# Fitting a nanobody to a lipoyl-binding domain

A lysine stands in the tight turn between two strands of the target, a lipoyl-binding domain-containing protein from Ferroplasmaceae. The site considered here runs from that turn along the strands and across the neighbouring loops, and the binder is a nanobody. All structures and outcomes below are a model's predictions, and none comes from an experiment.

Target sequence: MPSIWNFEELGKAVVTQWYVKEGDSVKEGDPVCQIMAAKVTVEVPSPVTGTVKKIMAEMNQEISPGDPLMDVE

Starting nanobody: EVQLVESGGGLVQPGGSLTLSCAASGFTFPILYMAWYRQAPGKKRELVAGITDRGDTDYMDSVKGRFTISRDNAKNSVYLQMNSLRAEDTAVYYCAAFDVPNGRANVYWGQGTLVTVSS

Predicted complex (target, then binder):
């Protein structure tokens, strides 16, 4: 089991907004979505420069550790 | 390989102070959210304080005004300044990180550092 964690702590993250869609070009570091976790919001940066291949987490979707959010090629 | 290593725990008298540190390694970019949790014997692990890569903070009510979380993004390190310590603050304190490496959400935990507040 990956490190000790529980759902009341960090397991209640939610995608609140997408800034990109499938087919968009992005540069490494560009914000792609906003996530709310533990009453704070964070902006997720693109890990690479490329094209958004697939968005797997929908707006307002609860996210658990290990869940994919998007693929960039 | 991702690692979180806590330090700074120890024995302190009520009213005393401690500073906890957590160093993160194996991350390739700034960690989106880092936090301190604690767990006392026989109790649930609870969020103590958290901080985003932008510096937005959150605290549990019982520590507001006594504890301050801060971070150094260049080092991927997070700190917890604990002042006015009380016996009920006795617990193992864990560093946690939330990040989205390669488009996948992950949570990472340190192994904990013990804080004992006792006369």
């Amino acid at each position: 089991m990956p490190s000790i964690w529980n759902f009341e702590e960090l397991g209640k993250a939610v995608v609140t907004q997408w800034y990109v869609k499938e087919g968009d070009s992005v540069k490494e570091g560009d914000p792609v979505c906003q996530i709310m976790a533990a009453k704070v919001t964070v902006e997720v940066p693109s890990p690479v420069t490329g094209t958004v291949k697939k968005i797997m987490a929908e707006m307002n979707q609860e996210i658990s550790p290990g869940d994919p959010l998007m693929d960039v090629e | 390989e991702v690692q979180l290593v806590e330090s700074g725990g120890g024995l302190v008298q009520p009213g005393g102070s401690l500073t906890l540190s957590c160093a993160a390694s194996g991350f390739t970019f700034p960690i989106l959210y880092m936090a301190w949790y604690r767990q006392a014997p026989g109790k649930k692990r609870e969020l103590v304080a958290g901080i985003t890569d932008r510096g937005d903070t959150d605290y549990m009510d019982s520590v507001k005004g006594r504890f301050t979380i801060s971070r150094d993004n260049a080092k991927n390190s997070v700190y917890l300044q604990m002042n006015s310590l009380r016996a009920e603050d006795t617990a193992v304190y864990y560093c946690a990180a939330f990040d989205v490496p390669n488009g996948r959400a992950n949570v990472y935990w340190g192994q904990g550092t013990l804080v004992t507040v006792s006369s």

Residues are numbered sequentially along each chain, with no antibody scheme, which makes the target's lysine Lys39. Each round makes a change to the template, meaning the best design so far, and is judged against it.

## The CDR3 flank and CDR1

Round 1 makes the change Y108F, removing the hydroxyl from a CDR3 tyrosine that only grazes the target's Ser3. The change is predicted to be tolerated, with no gain, and the template stays as it is. The phenylalanine finds no lasting partner, which suggests that the hydroxyl contributes little.

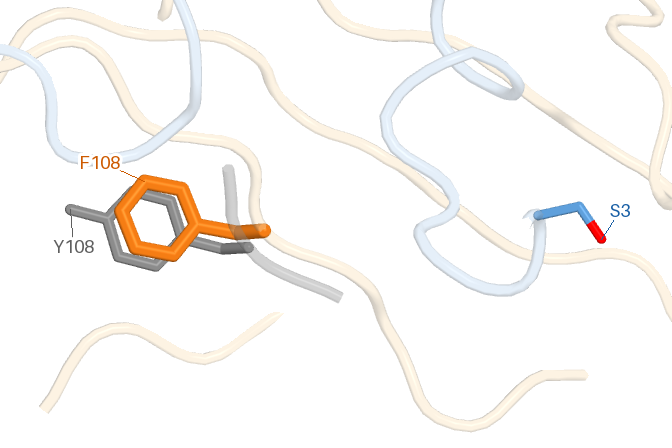
Y108F beside the target's Ser3, with the old side chain in gray, the new one in orange and the target in blue. Dashes in these pictures mark polar contacts in a single prediction; a bond that most other predictions lack is treated as absent in the text.

In round 2, L32V shortens a CDR1 leucine that rests against the target's Val42 and Val44. Computed binding goes down sharply. The variant cannot be placed reliably on the target, so its contacts are unknown. Valine is still hydrophobic, but it may be too short to reach this strand.

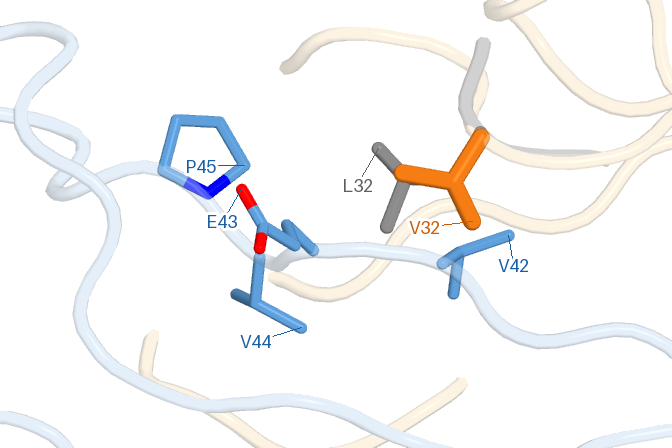
L32V laid onto the earlier design's pose, with target residues Val42, Glu43, Val44 and Pro45.

## CDR2 and the end of CDR1

Round 3 brings T52N to CDR2, where threonine lies against the target's Val40 and Val42. Predicted affinity is higher, and this variant becomes the template. Asn52 forms a hydrogen bond to the backbone of target Thr41, and the binder's Arg54 gains a hydrogen bond to the same residue. An exposed strand offers polar backbone groups even among hydrophobic side chains, and the amide probably has a suitable reach to use them.

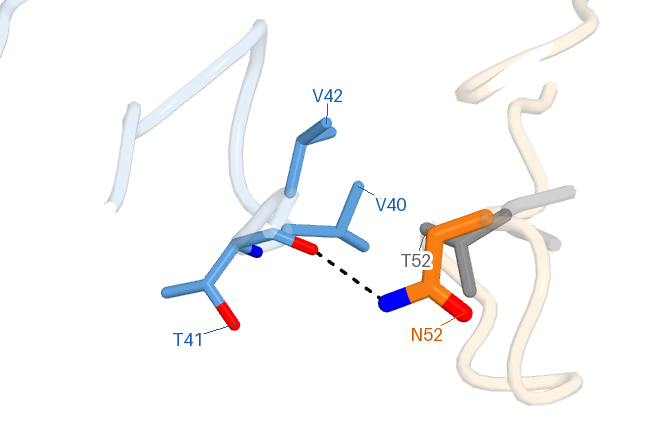
T52N alongside the target's Val40, Thr41 and Val42.

Round 4 tries A35V at the end of CDR1, on an alanine with no consistent target contact. The result is a poorer predicted binder, and alanine stays. With no dependable pose for the variant, contacts cannot explain the loss. The extra bulk might disturb the nanobody's own packing.

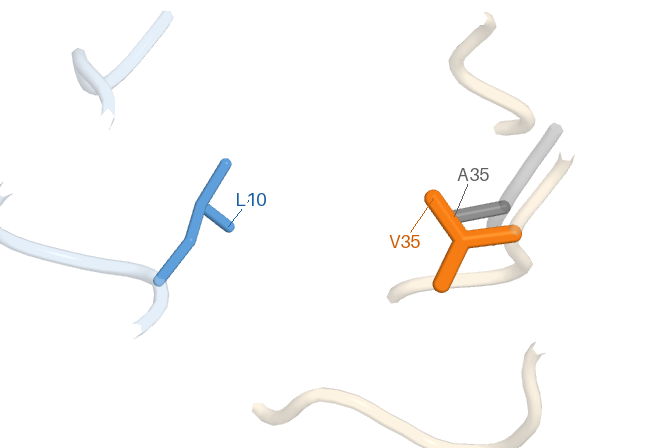
A35V, shown with the target's Leu10.

## CDR3 against the target's loops and strands

The binder's Arg104 leans on target Gly66 and hydrogen-bonds to its backbone. Round 5 replaces it through R104N, a change predicted to be very damaging. No trustworthy arrangement of the complex emerges. Asparagine can also donate hydrogen bonds, so what is missing may be arginine's length or its charge.

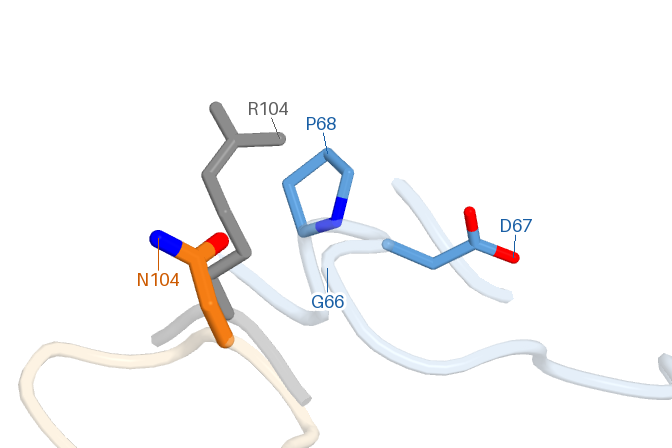
R104N next to target residues Gly66, Asp67 and Pro68.

Round 6 moves one position along with A105F. The alanine meets the target through backbone-to-backbone hydrogen bonds with Gly66 and Asp67. Computed binding goes up greatly, and the change joins T52N in the template.

Phe105 keeps those bonds while settling among the target's Gly11, Ala13, Ile35, Ile63, Ser64, Pro65 and Leu69. Nearby contacts adjust: the binder's Phe98 reaches target Gly11, and its Arg45 meets target Leu10 as its Val107 lets go. The likely reason for the gain is that the ring fills a largely hydrophobic pocket that a methyl group leaves empty.

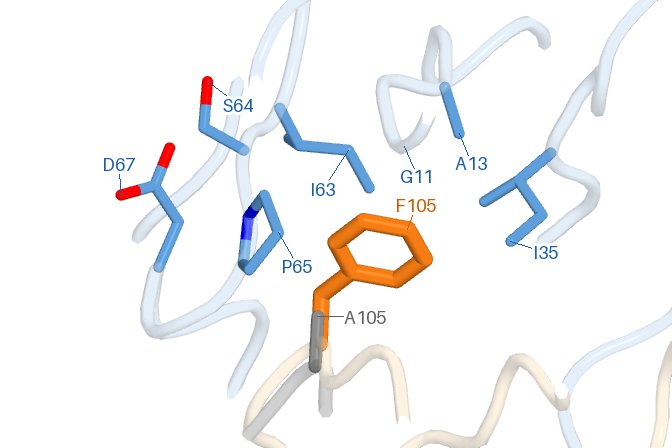
A105F among the target's Gly11, Ala13, Ile35, Ile63, Ser64, Pro65 and Asp67.

In round 7, V100W puts a large ring where a CDR3 valine touches the target's Val44 and Leu69. Predicted affinity is much lower, so valine is retained. Tryptophan keeps both partners and adds target Ile35 and Val42. However, the binder's Phe105 loses Ile35, and its Gly103 loses a backbone hydrogen bond with target Met70. The indole appears to win its contacts by crowding the rest of the loop.

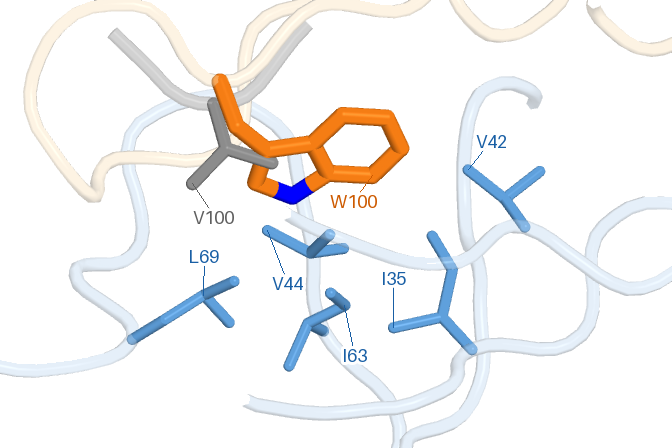
V100W with target residues Ile35, Val42, Val44, Ile63 and Leu69.

## CDR1 and CDR2 along the hairpin

Round 8 tests L32D on the leucine that, in this template, contacts the target's Val42, Val44 and Pro45. The change is predicted to be severely harmful. The variant's position on the target is uncertain, but burying a carboxylate against nonpolar residues is generally costly. Taken with L32V, this suggests that the position needs both reach and hydrophobicity.

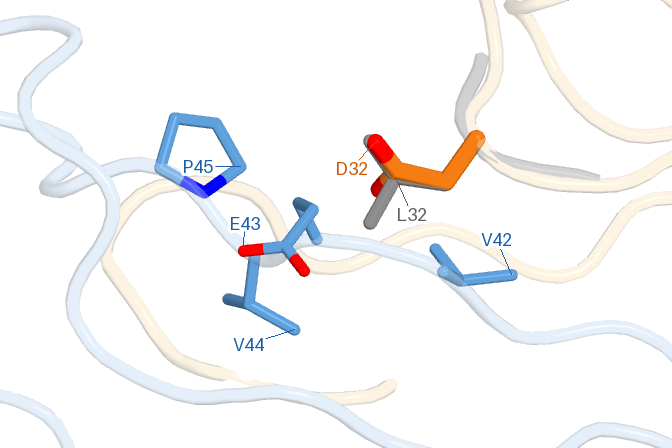
L32D superimposed on the earlier design's pose, beside the target's Val42, Glu43, Val44 and Pro45.

Round 9 makes T57V, exchanging a hydroxyl for a methyl on a CDR2 residue that just brushes target Val40. Computed binding holds about level, and the template is unchanged. Valine makes the same faint contact, as might be expected from its similar shape. A hydrogen bond from the binder's Tyr37 to the backbone of target Leu10 disappears at no evident cost.

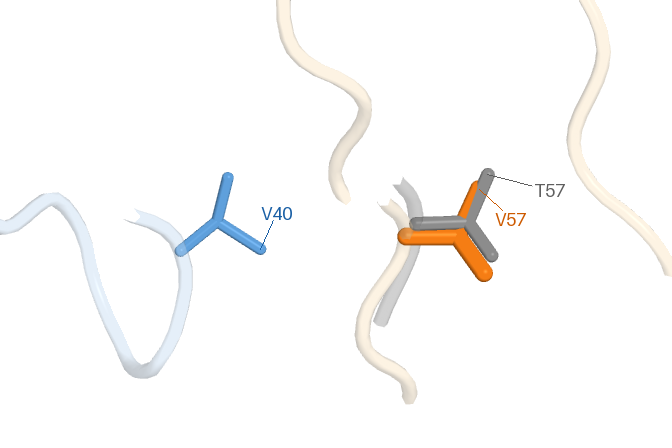
T57V near the target's Val40.

In round 10 the change is Y33F, at a CDR1 tyrosine lying against the target's Ala37, Val40 and Val42. It is predicted to be harmless, but offers no advantage and is not carried forward. Phenylalanine keeps these partners and adds target Ala38, which the binder's Leu47 now touches too. The hydroxyl seems dispensable on this nonpolar patch.

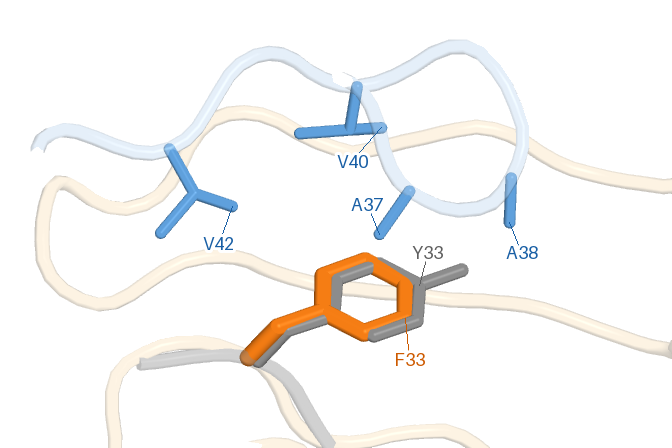
Y33F facing target residues Ala37, Ala38, Val40 and Val42.

Round 11 applies N52R to the asparagine that touches target Val40 and bonds to the backbone of Thr41. Predicted affinity is lower, and asparagine remains. Arginine still makes the hydrogen bond, but the nanobody shifts on the target. Its framework residues Tyr37 and Leu47 pick up target Ala38 and Val40, while its Leu32 loses Val42 and its Tyr33 loses Ala37. Making room for the long side chain probably pulls CDR1 out of place.

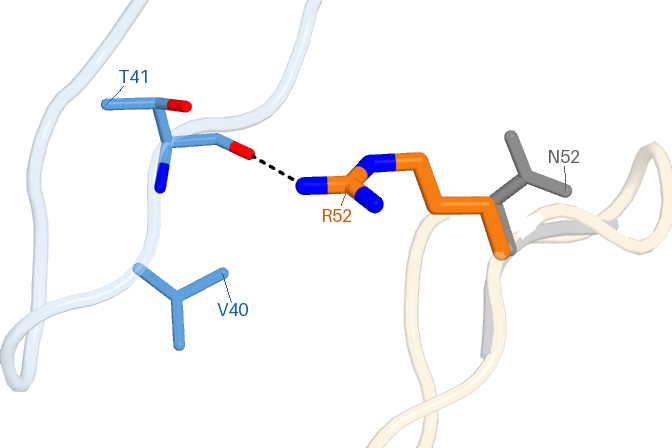
N52R with the target's Val40 and Thr41, the old binder laid onto the new pose.

## The middle of CDR3

Round 12 lengthens a side chain by a methylene with N106Q, where asparagine has only glancing contact with target Gly66. Predicted affinity is essentially unchanged, and the template keeps asparagine. Glutamine skims the same glycine, so neither amide seems to do much at the interface.

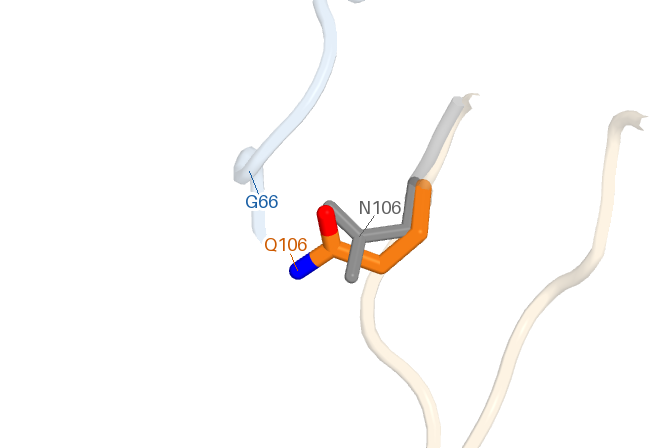
N106Q beside the target's Gly66.

Round 13 adds a carbon through V100I, at the valine seated against the target's Val44 and Leu69. Computed binding goes down. Isoleucine holds the same partners, yet the binder's Phe105 loses target Ile35, and the bond from its Tyr37 to target Leu10 goes as well. That bond was expendable in round 9, so the likelier cause is a disturbance of Phe105, as with tryptophan.

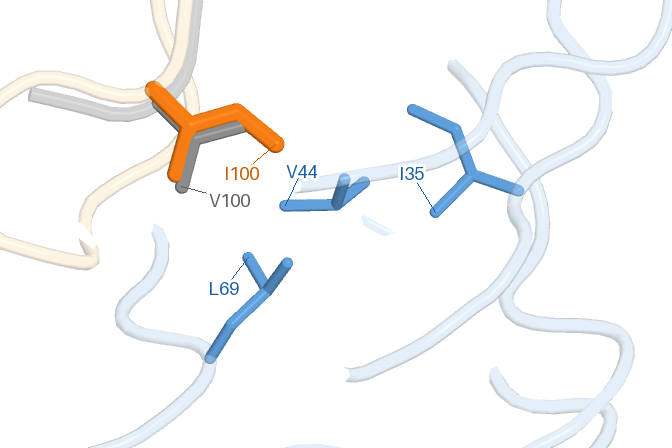
V100I with target residues Ile35, Val44 and Leu69.

In round 14, F105L substitutes an aliphatic side chain for the ring lodged among the target's Gly11, Ala13, Ile35, Ile63, Ser64, Pro65 and Leu69. This is a far poorer predicted binder. Leucine preserves the backbone bonds to target Gly66 and Asp67, but within the pocket it reaches only Ile63 and Pro65. Contacts gained elsewhere, such as binder Phe29 with target Pro47, do not compensate. The pocket apparently calls for the ring's size and shape as well as its hydrophobicity.

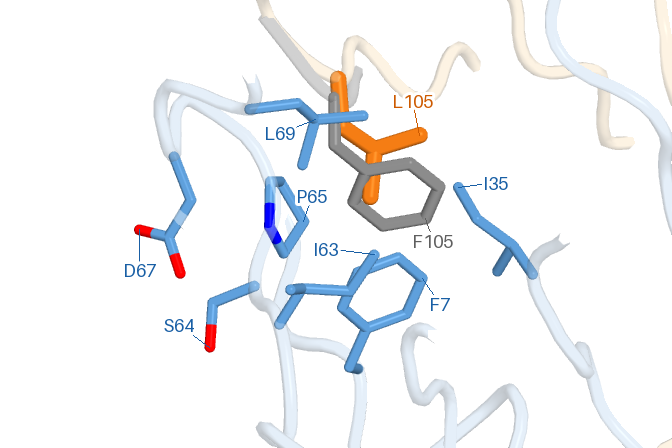
F105L amid the target's Phe7, Ile35, Ile63, Ser64, Pro65, Asp67 and Leu69.

## CDR1 beside the lysine turn

Round 15 also exchanges a ring for leucine, with Y33L at the tyrosine covering the target's Ala37, Val40 and Val42. The change is predicted to be advantageous and enters the template alongside T52N and A105F.

Leucine covers the same residues, so the differences lie around it. The binder's Leu47 now meets target Ala38 and Lys39, and its Asn52 meets Val42, although hydrogen bonds to the backbones of target Leu10 and Met70 are lost. Since phenylalanine made no difference here, the smaller, nonaromatic side chain may be what lets its neighbours close in on the turn.

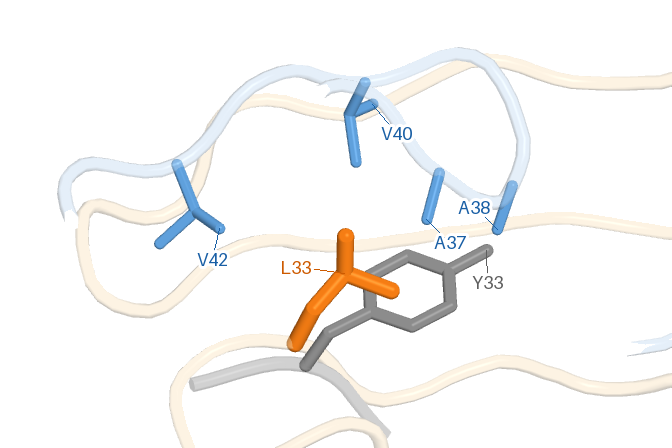
Y33L against target residues Ala37, Ala38, Val40 and Val42.

## CDR3 near the target's Val44 and Pro47

Round 16 tries V100I on the template that now carries Leu33, where the valine still contacts the target's Val44 and Leu69. Once more the change is predicted to be harmful. Isoleucine retains those contacts, and the binder's Phe105 again parts from target Ile35. Seeing this in a second background strengthens the inference that extra bulk at binder position 100 interferes with the ring.

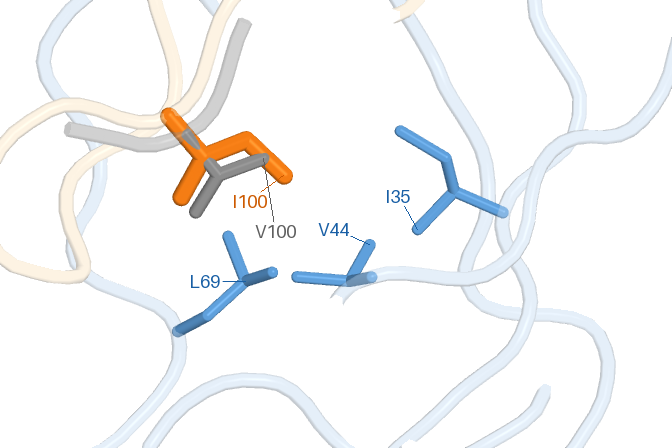
V100I in the Leu33 template, with the target's Ile35, Val44 and Leu69.

Round 17 introduces N102L at a CDR3 asparagine that scarcely reaches target Pro47. The variant is neither a better nor a poorer predicted binder, and is not adopted. Leucine's contact with the proline is just as slight, so it presumably buries too little surface to matter.

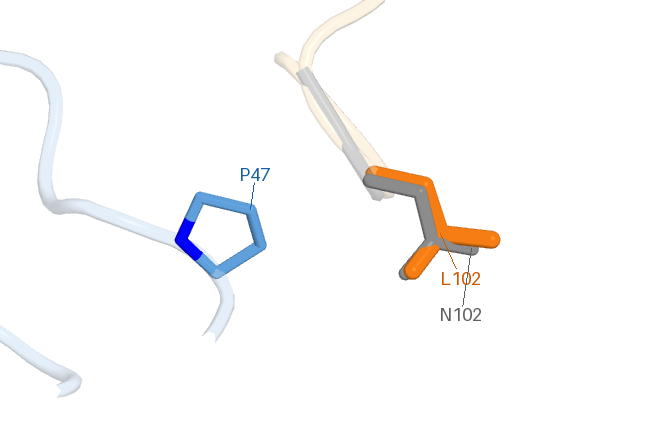
N102L near the target's Pro47.

## The base of CDR2 and the CDR3 pocket

In round 18, G50R places a long, charged side chain where glycine lightly touches the target's Ala38 and Val40. Computed binding goes down steeply. Arginine hydrogen-bonds to the backbones of target Ala38 and Lys39 and lies against Val40. Meanwhile the binder's Asn52 loses its hold on target Thr41 and Val42, and its Asp58 comes away from Lys39. The arginine seems to act as a wedge, displacing interactions worth more than those it adds.

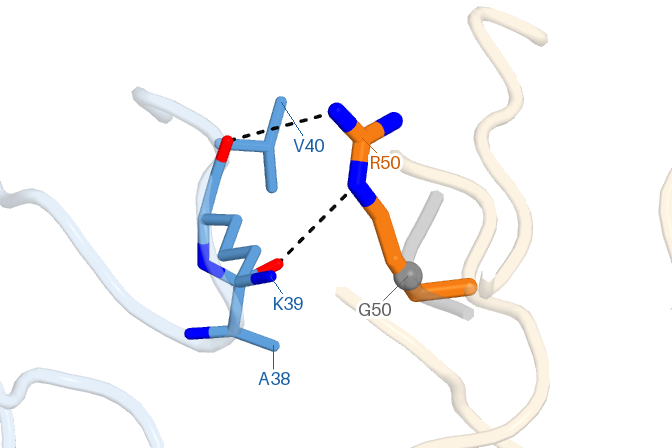
G50R at the target's Ala38, Lys39 and Val40.

Round 19 makes F105N, putting a small amide in place of the ring that contacts the target's Gly11, Lys12, Ala13, Ile35, Ile63, Ser64 and Pro65. Predicted affinity is far lower. Asparagine keeps the backbone pairing, touches target Ile63 and adds a hydrogen bond to the backbone of Ser64, while the binder's Arg104 no longer rests on Gly66. The new bond probably cannot repay the cost of leaving the pocket mostly vacant.

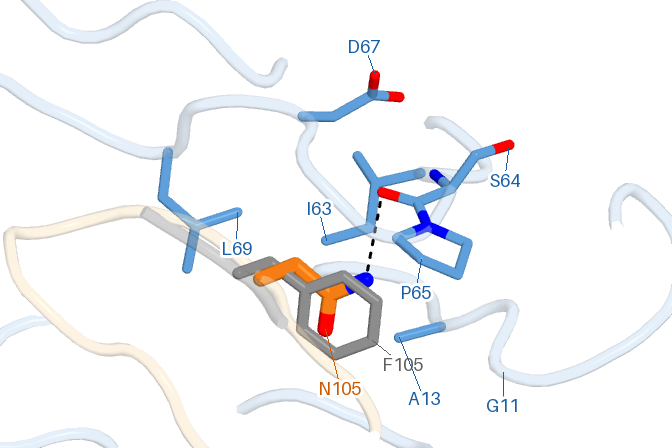
F105N among target residues Gly11, Ala13, Ile63, Ser64, Pro65, Asp67 and Leu69.

## The whole interface

The best design of the series is the template from round 15, carrying Y33L/T52N/A105F. It is a far better predicted binder than the starting nanobody, and its interface is modelled with confidence.

Final nanobody: EVQLVESGGGLVQPGGSLTLSCAASGFTFPILLMAWYRQAPGKKRELVAGINDRGDTDYMDSVKGRFTISRDNAKNSVYLQMNSLRAEDTAVYYCAAFDVPNGRFNVYWGQGTLVTVSS

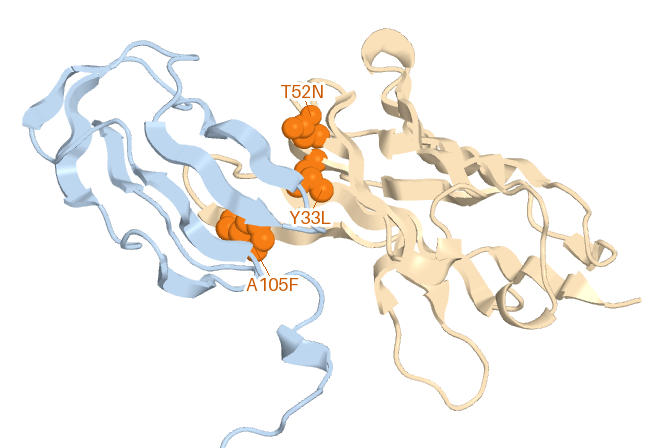
The whole final complex, with the target in pale blue, the binder in pale orange and the side chains of Y33L/T52N/A105F as orange spheres.

In CDR3, the predictions favor phenylalanine at binder position 105, filling the pocket around the target's Ile35, Ile63 and Pro65. Alanine, leucine and asparagine make the same backbone bonds but fare much worse. Beside the ring, arginine is strongly preferred to asparagine at 104, and position 100 is best left as a compact valine, since even isoleucine lowers predicted affinity.

Along the target's hairpin, the predictions favor leucines at binder positions 32 and 33 to cover the nonpolar side chains, and asparagine at 52 to bond with the backbone of target Thr41. The small residues at binder positions 35 and 50 do better than the larger ones tried, while the peripheral positions 57, 102, 106 and 108 are indifferent to the changes made there.

The things to avoid in the binder are a short or charged residue at 32, a smaller side chain at 105, added bulk at 35 or 100, and arginine at 50 or 52. On this target, new contacts tend to raise computed binding when they leave the pocket ring and the grip on the hairpin in place.